# An antibody Fv against a DUF559 domain-containing protein

The target, a DUF559 domain-containing protein from the Rhizobium/Agrobacterium group: MADHTGKKASKRHPGKTAQARRLRRDETDAEYRLWYELKSRRLNDFKFSRQVPLGPYIADFVCREKMLIVELDGSQHASSTHDRQRTLWLNTQGYAVLRFWNHEIFEELSQTLDTILVVLNTGTFLPDHPDRYSPALATGNRHQ

The starting Fv, heavy and light variable domains: VH: QITLKESGPTLVKPTQTLTLTCTFSGFSLRESGVEISWIRQPPGKALEWLASIDPIDLPEYNPSLKSRLTVTKDTSKNQVVLTMTNMDPVDTATYYCARESDGYFDYWGQGTLVTVSS VL: DIQMTQSPSSLSTSVGDRVTITCRASQDIGPYLAWYQQKPGKAPKLLIYDASNLQSGVASRFSGSGSGTDFTFTISSLQPEDVATYFCQQTDVEPLTFGQGTKLEIK

Folding the sequences together gives this model.
Amino acid sequence: MADHTGKKASKRHPGKTAQARRLRRDETDAEYRLWYELKSRRLNDFKFSRQVPLGPYIADFVCREKMLIVELDGSQHASSTHDRQRTLWLNTQGYAVLRFWNHEIFEELSQTLDTILVVLNTGTFLPDHPDRYSPALATGNRHQ
Amino acid sequence: QITLKESGPTLVKPTQTLTLTCTFSGFSLRESGVEISWIRQPPGKALEWLASIDPIDLPEYNPSLKSRLTVTKDTSKNQVVLTMTNMDPVDTATYYCARESDGYFDYWGQGTLVTVSS
Amino acid sequence: DIQMTQSPSSLSTSVGDRVTITCRASQDIGPYLAWYQQKPGKAPKLLIYDASNLQSGVASRFSGSGSGTDFTFTISSLQPEDVATYFCQQTDVEPLTFGQGTKLEIK
């Protein structure tokens, strides 16, 4: 019964099996795999930064020139009130948020990069599901 | 304590292959999200970035030297190995390994001078 | 490749003086620039990253500013231990490139 507050409930047993340890490693590897493609302006000369503090949150990847956040989510990611509040807050700061599953980085990297480029070049995206893309709210934001 | 140290030959003949080893301690590439990079400095000249290897062992190379360079990591020994083929006297330099964070180098080895001479 | 041009190539000044070194990038690199100090026979030491952020453990007399193509490194009051060569480096795009250095001496 000893569950620490601030820790999300999980159906898995973190740190208890080789499978759980492998899943955490795969999540980290997905982040580094995408960063390899984004760093040093490798993706069409767009500048990305990673692990960027934005208010109370840390964004996975940010292109400030285009006000785009790219986020990677684990297989157990679910819509929650906190996740929606975080996304809304980022949208009010002028950031669009584009999300991919970690497995898409390993299995569909080319399509993932193409989708990122579409958003970078056009400023919009017609998502294939409701959580893929959250556009920025009102351009009158105080981001300058 | 974060440390890095270069080891390898200090004298190499022209056309030979240089192999340098960077032994590091006090951090993990994966846990810290950092890279190991090789940088050289010819006597009295600017520093030149050669190569980096990232937390998942993906290398990147200076395009002007890419055909001559290979960088690999031996995770079991906390070592990164640089191989540079077809050495020439113009390659005489002090070679450093360094920890790279977002394009800048926050910790450096002491460097090793490699002289390329007949 | 981005060329980094430092000015001056050498500088001789007195303890307590303000020192200014400039660095110009051949194209816009935003704030993505680092400054290093290198003493003879030693490896470089990172002083400043992202143009203006002081690295942990570095004395507050060191500062940096600039964005785009023109950058400035300042020592507010020169100390004897600051005798060294100072390098800028762009961190924006590979290949990562360095300035040729500015040799700082005490009169």

The site on the target spans a helical stretch from Arg25 to Tyr36, a basic loop bearing Lys39, Arg41, Arg42 and Lys47, and a strand through Ser49, Arg50 and Gln51, with Arg64 nearby. Binder residues are marked heavy or light, and numbering is sequential along each chain.

All structures and binding outcomes here are predictions, with no measurements behind them. Each mutant is made from, and compared with, the parent, meaning the best design so far.

## The loops facing the helix and basic patch

The first mutant has isoleucine in place of heavy Asp54, glycine in place of heavy Leu58 and aspartate in place of heavy Glu60. In the parent's CDR-H2, Asp54 grazes target Tyr32 and Tyr36, Leu58 rests on Tyr36, and Glu60 hydrogen-bonds to Tyr36 and pairs with target Arg42. Predicted affinity comes out far behind the parent's. No reliable pose emerges, perhaps because the shorter side chains cannot reach Tyr36 and Arg42, though no edit is isolated.

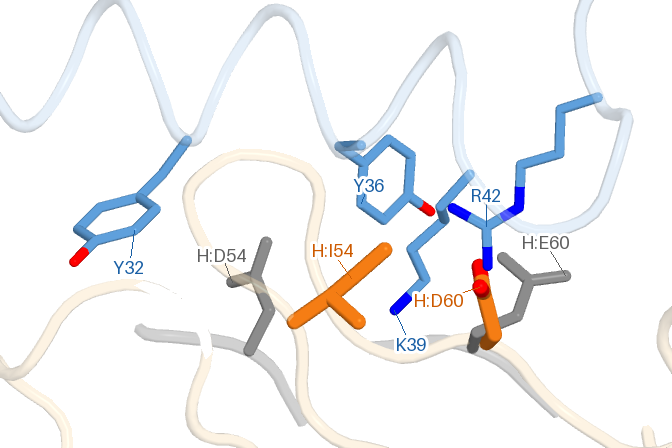
Aspartate for heavy Glu60 and isoleucine for heavy Asp54, overlaid on the parent's pose near target Tyr36 and Arg42, with old side chains gray, new ones orange and target residues blue. The close-ups each come from a single predicted structure, whose polar contacts are dashed; some don't hold up in repeat predictions, and the text doesn't count them.

Next come glutamine in place of heavy Gly33, threonine in place of light Tyr32 and serine in place of light Glu94. The glycine's backbone bonds to target Arg50, the tyrosine lies against target Lys47, and the glutamate meets target Ser40 and Arg42. The model suggests much lower affinity. It cannot place the mutant with confidence, and losing the salt bridge to Arg42 is only one possible cause.

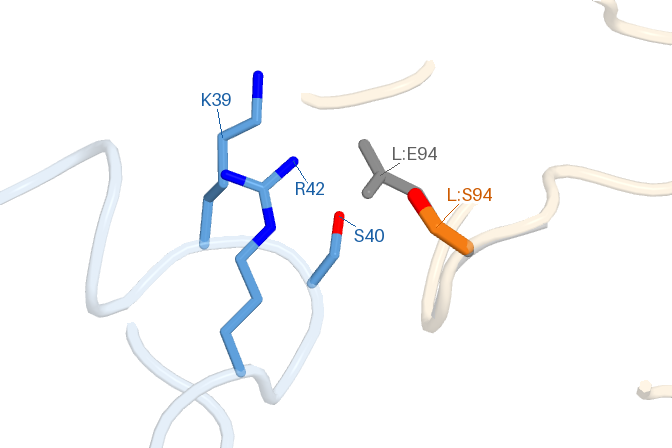
Serine for light Glu94, overlaid on the parent's pose near target Lys39, Ser40 and Arg42.

Phenylalanine in place of heavy Ser101 enlarges a CDR-H3 residue that has no lasting target contact. The prediction is a far looser binder. The pose is uncertain, so contacts cannot explain why the ring is unwelcome in this parent.

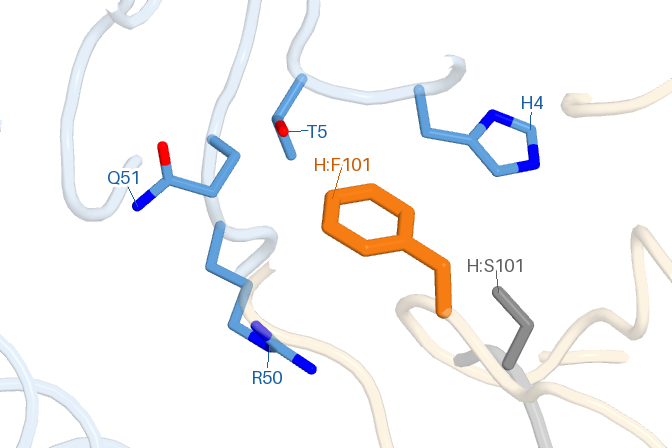
Phenylalanine for heavy Ser101, near target Arg50 and Gln51.

Another mutant combines phenylalanine in place of heavy Arg30, tryptophan in place of heavy Ile56 and asparagine in place of heavy Pro59. All face the target helix: Arg30 lies on Arg25 and pairs with Asp29, Ile56 nestles among Asp29, Tyr32 and Arg33, and Pro59 makes a backbone bond to Tyr36. The combination is notable for sharply impairing predicted binding. No dependable pose results, and a lost salt bridge or crowding by tryptophan could each contribute.

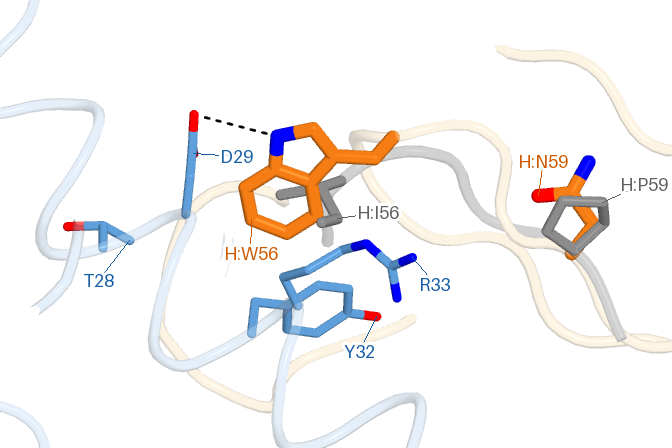
Tryptophan for heavy Ile56 and asparagine for heavy Pro59, with target Asp29, Tyr32 and Arg33.

Tyrosine in place of heavy Pro55 and phenylalanine in place of light Tyr32 alter residues that rest on target Tyr32 and Lys47, respectively. Computed against the parent, the outcome is strongly negative for binding. Without a trustworthy pose, the added bulk and the lost hydroxyl cannot be judged separately. The starting design remains the parent.

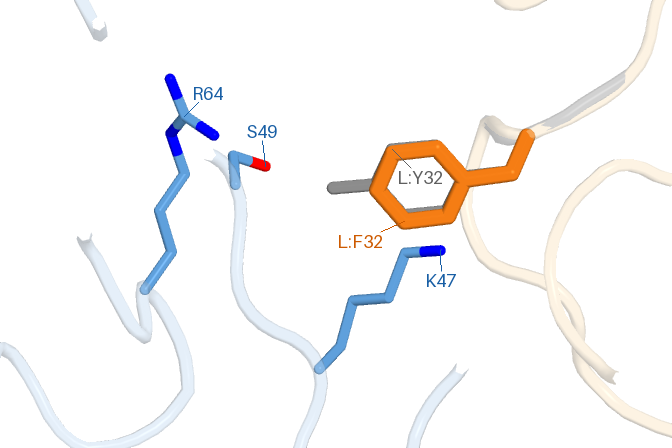
Phenylalanine for light Tyr32, overlaid on the parent's pose near target Lys47, Ser49 and Arg64.

## CDR-H3 and the light chain

The next mutant carries phenylalanine in place of heavy Ser101, asparagine in place of heavy Asp102 and arginine in place of light Val93. The serine has no regular partner, the aspartate brushes target Trp35, and the valine leans on target Arg41. Binding after these edits is greatly improved, as modelled, and this mutant becomes the parent.

In a shifted pose, heavy Phe101 covers target Arg50 and Gln51, while heavy Asn102 meets target Ser49 and hydrogen-bonds to the Arg50 backbone. Light Arg93 forms a salt bridge with target Asp45, despite lying against the like-charged Arg41. Since phenylalanine alone fares badly, its value appears to depend on one or both companion edits.

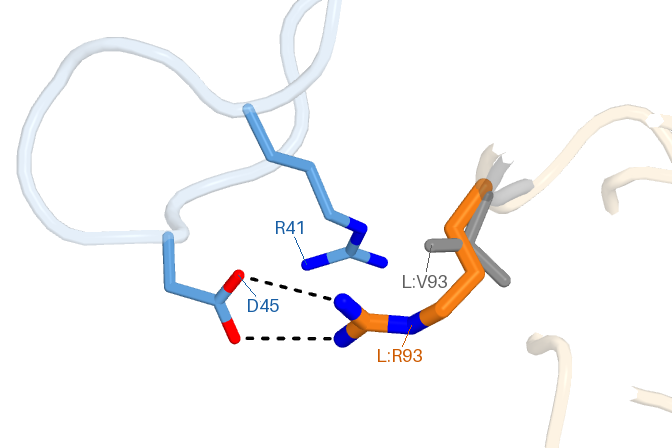
Arginine for light Val93 beside target Arg41 and Asp45, with the earlier binder overlaid on the new pose.

Tyrosine in place of heavy Gly26, which has no settled contact, comes with aspartate in place of heavy Asn102, which holds the target strand. Predicted affinity falls far behind the parent's. Tyr26 finds no partner, and the pose moves, leaving Asp102 against target Trp35 and Arg50 without the backbone bond. An amide can donate a hydrogen bond where a carboxylate cannot, which may matter here, but replacing the glycine could also strain CDR-H1.

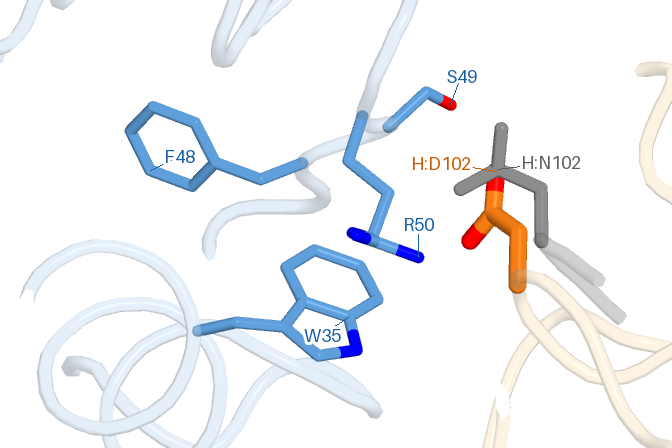
Aspartate for heavy Asn102, near target Trp35, Ser49 and Arg50.

Glutamine in place of heavy Gly103 is paired with glutamate in place of light Pro31. The glycine makes no consistent contact, and the proline only skims target Arg64. The model suggests higher affinity, and both edits are kept. As the pose adjusts, Gln103 lies along target Lys39 and Ser40 and hydrogen-bonds to Ser40 and Lys47, while Glu31 pairs with Arg64. Both bring polar groups suited to a basic surface, so either may account for the gain.

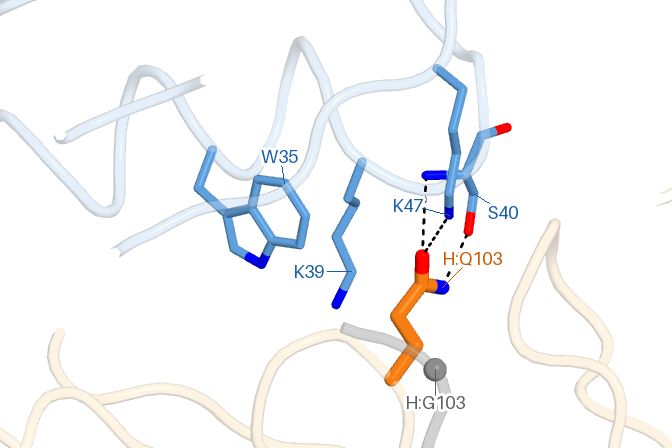
Glutamine for heavy Gly103, near target Lys39, Ser40 and Lys47.

## Around target Tyr36 and the strand

Tyrosine in place of heavy Pro59 changes a residue that by now only brushes target Tyr36. A tighter binder is predicted, and the edit is carried forward. Position 59 regains its backbone hydrogen bond to Tyr36, and heavy Leu58 settles against target Arg33. The ring has no evident partner, so the benefit may come through the backbone.

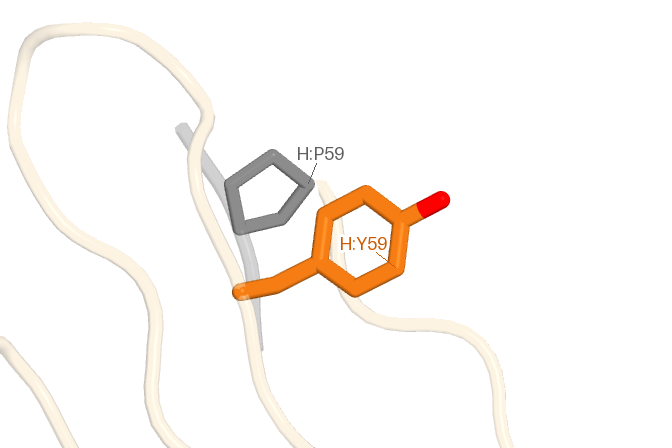
Tyrosine for heavy Pro59, with no target residue near enough to draw.

Aspartates in place of heavy Phe101 and Asn102 alter the contacts with the target strand, where the ring rests on Gln51 and the amide engages Ser49 and Arg50. The pair merits attention because it impairs predicted binding. Asp101 forms a salt bridge with Arg50 and Asp102 keeps the backbone bond, but heavy Leu29 and Glu35 lose hydrogen bonds to target Tyr32 and Trp35. The new ion pair may not repay those losses and the cost of drawing carboxylates out of water.

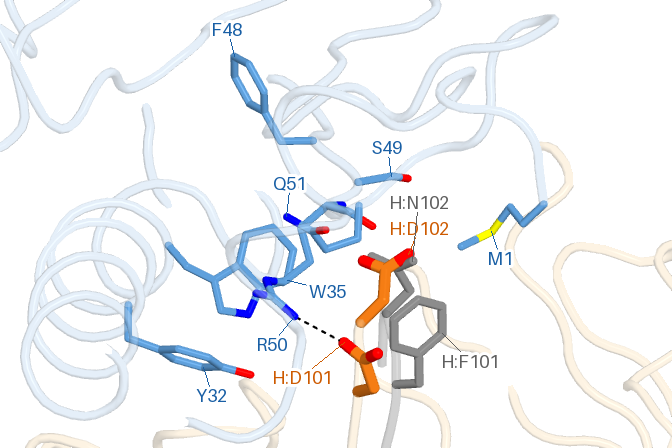
Aspartates for heavy Phe101 and Asn102, near target Trp35, Ser49, Arg50 and Gln51.

Arginine in place of heavy Tyr59 exchanges the residue whose backbone bonds to target Tyr36. The computed outcome is about flat for binding, and tyrosine stays. Arg59 hardly reaches Tyr36, though heavy Glu60 now presses against it. Neither the ring nor that backbone bond seems essential, which suggests that the earlier gain comes from removing proline's constraint.

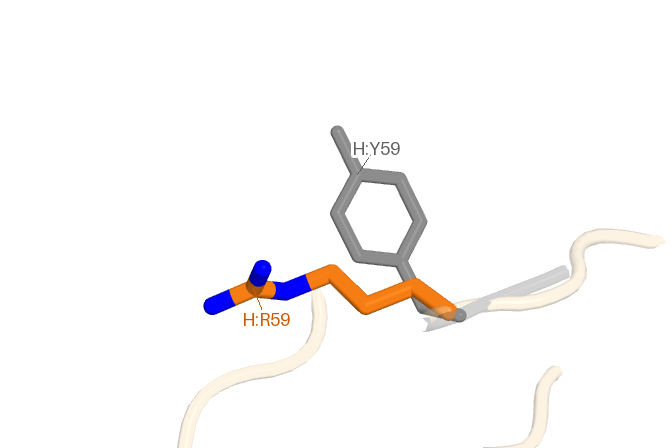
Arginine for heavy Tyr59, with no target residue in drawing range.

The following mutant has tryptophan in place of heavy Glu60, leucine in place of heavy Phe101 and tryptophan in place of light Asp92. Glu60 bonds to target Tyr36 and Arg42, Phe101 touches target Gln51, and Asp92 holds target Arg41 and Lys47. Binding is reduced, by prediction. The tryptophans lie against the arginines but forfeit the salt bridges and hydrogen bonds, and Leu101 loses touch with the target. Bulk seems a poor substitute for charge pairing, although the leucine may share the blame.

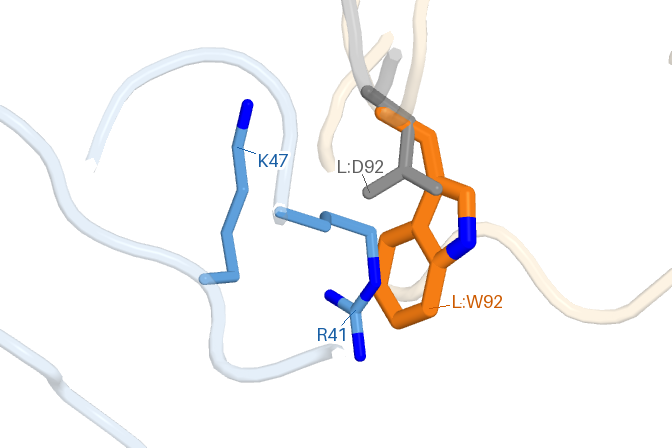
Tryptophan for light Asp92, beside target Arg41 and Lys47.

## CDR-H1, CDR-H3 and the surrounding loops

Leucine in place of heavy Gly33 accompanies glutamate in place of heavy Gln103. The glycine now makes a backbone bond to target Tyr32, and the glutamine engages target Lys39, Ser40 and Lys47. Modelled affinity comes out roughly even, and the parent stands. Leu33 adds packing against target Thr28, Tyr32 and Gln51, and Glu103 keeps the loop contacts while forming a salt bridge with Lys47. The extra contacts bring no clear gain, and opposing effects cannot be excluded.

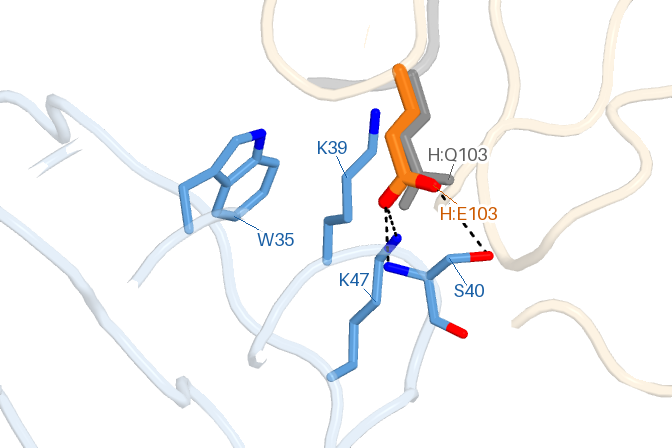
Glutamate for heavy Gln103, near target Lys39, Ser40 and Lys47.

Glycine in place of light Leu54 removes a CDR-L2 side chain with no regular target partner. The model leaves affinity about where it was, and the edit is not kept. Glycine makes no contact either, which probably explains the tolerance. A new salt bridge elsewhere, between heavy Glu31 and target Arg24, brings no apparent benefit.

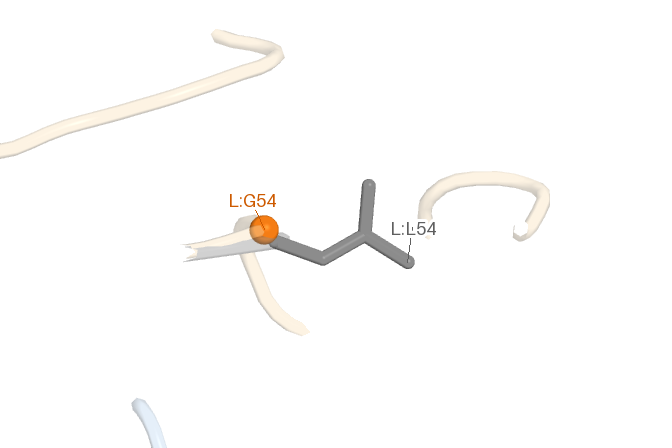
Glycine for light Leu54, with no target residue close enough to show.

Serine in place of heavy Arg30 comes with tyrosine in place of heavy Asp106. The arginine lies on target Arg25 and pairs with target Asp29, whereas the aspartate has no stable contact. The mutant is expected to bind far more loosely. Ser30 merely grazes target Thr28, and Tyr106 finds no partner. Losing the hold on the helix is the likeliest cause, though position 106 could affect the shape of CDR-H3.

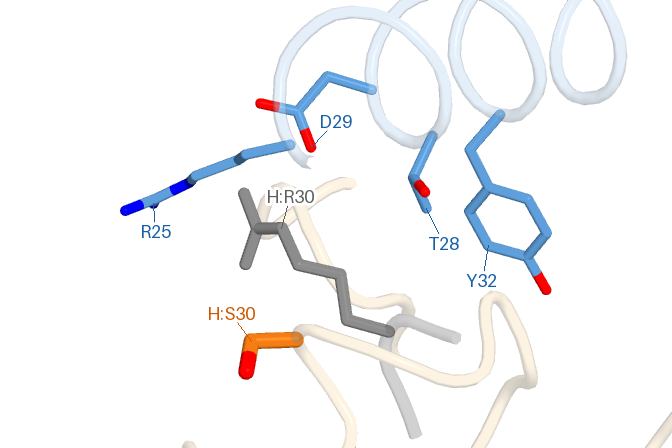
Serine for heavy Arg30, near target Arg25, Thr28 and Asp29.

Another mutant puts asparagine in place of heavy Ser32, glutamine in place of light Tyr32 and tyrosine in place of light Glu94. In the parent, the serine skims target Tyr32 and Gln51, the tyrosine rests on target Lys47, and the glutamate touches target Ser40 and pairs with Lys39 and Arg42. The set is of interest because predicted binding scarcely moves, and the parent is retained. Heavy Asn32 has no lasting contact, light Gln32 still meets Lys47, and light Tyr94 lies against Lys39 and Ser40. A new salt bridge from heavy Glu60 to Lys39 may help offset those lost.

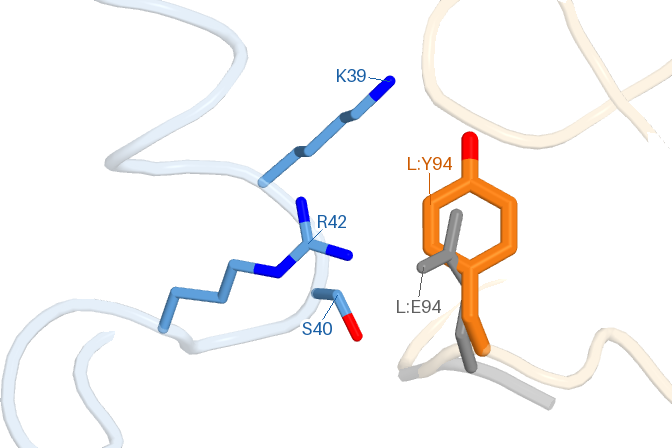
Tyrosine for light Glu94, near target Lys39, Ser40 and Arg42.

Aspartate in place of heavy Phe101, on its own, removes the ring that rests on target Gln51. The computed outcome is negative for binding, and phenylalanine stays. As in the double aspartate mutant, a salt bridge to target Arg50 appears while hydrogen bonds to target Tyr32 and Trp35 disappear. The ring may help seat the neighbouring heavy loop in a way that the charge does not.

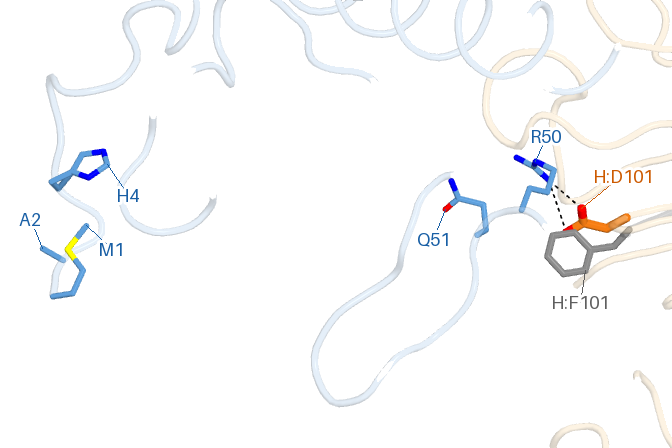
Aspartate for heavy Phe101, near target Arg50 and Gln51.

## The whole interface

The best design overall, predicted to bind far better than the start: VH: QITLKESGPTLVKPTQTLTLTCTFSGFSLRESGVEISWIRQPPGKALEWLASIDPIDLYEYNPSLKSRLTVTKDTSKNQVVLTMTNMDPVDTATYYCAREFNQYFDYWGQGTLVTVSS VL: DIQMTQSPSSLSTSVGDRVTITCRASQDIGEYLAWYQQKPGKAPKLLIYDASNLQSGVASRFSGSGSGTDFTFTISSLQPEDVATYFCQQTDREPLTFGQGTKLEIK

It carries forward heavy Tyr59, Phe101, Asn102 and Gln103, with light Glu31 and Arg93.

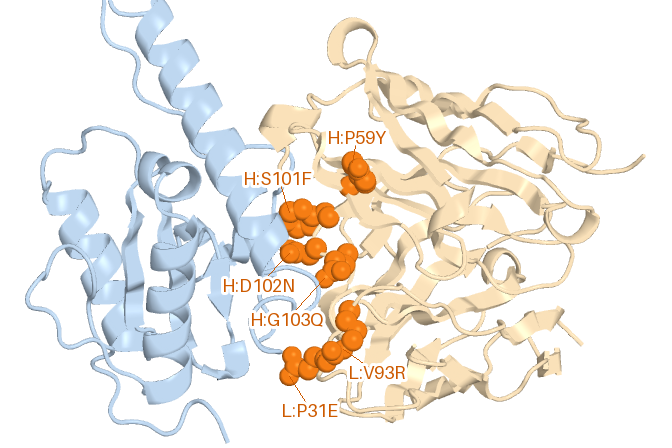
The final complex, with the target pale blue, the binder pale orange and side chains that differ from the start as orange spheres.

Along the target helix, the predictions favor arginine at heavy 30 to meet Asp29, compact hydrophobic residues at heavy 55, 56 and 58 around Tyr32 and Tyr36, and tyrosine or arginine over proline at heavy 59. At the target strand, they favor heavy Phe101 in the company of heavy Asn102, a pairing that succeeds with light Arg93 reaching toward target Asp45.

For the target's basic residues, they favor acids at heavy 60 and light 31 and 92, and a long polar side chain at heavy 103. Most of these preferences rest on grouped edits. Light 32, 54 and 94 accept some change in the best design. The changes to avoid are aspartate at heavy 101, phenylalanine there without its companions, and trading the charged side chains at heavy 30, heavy 60 or light 92 for short or aromatic ones.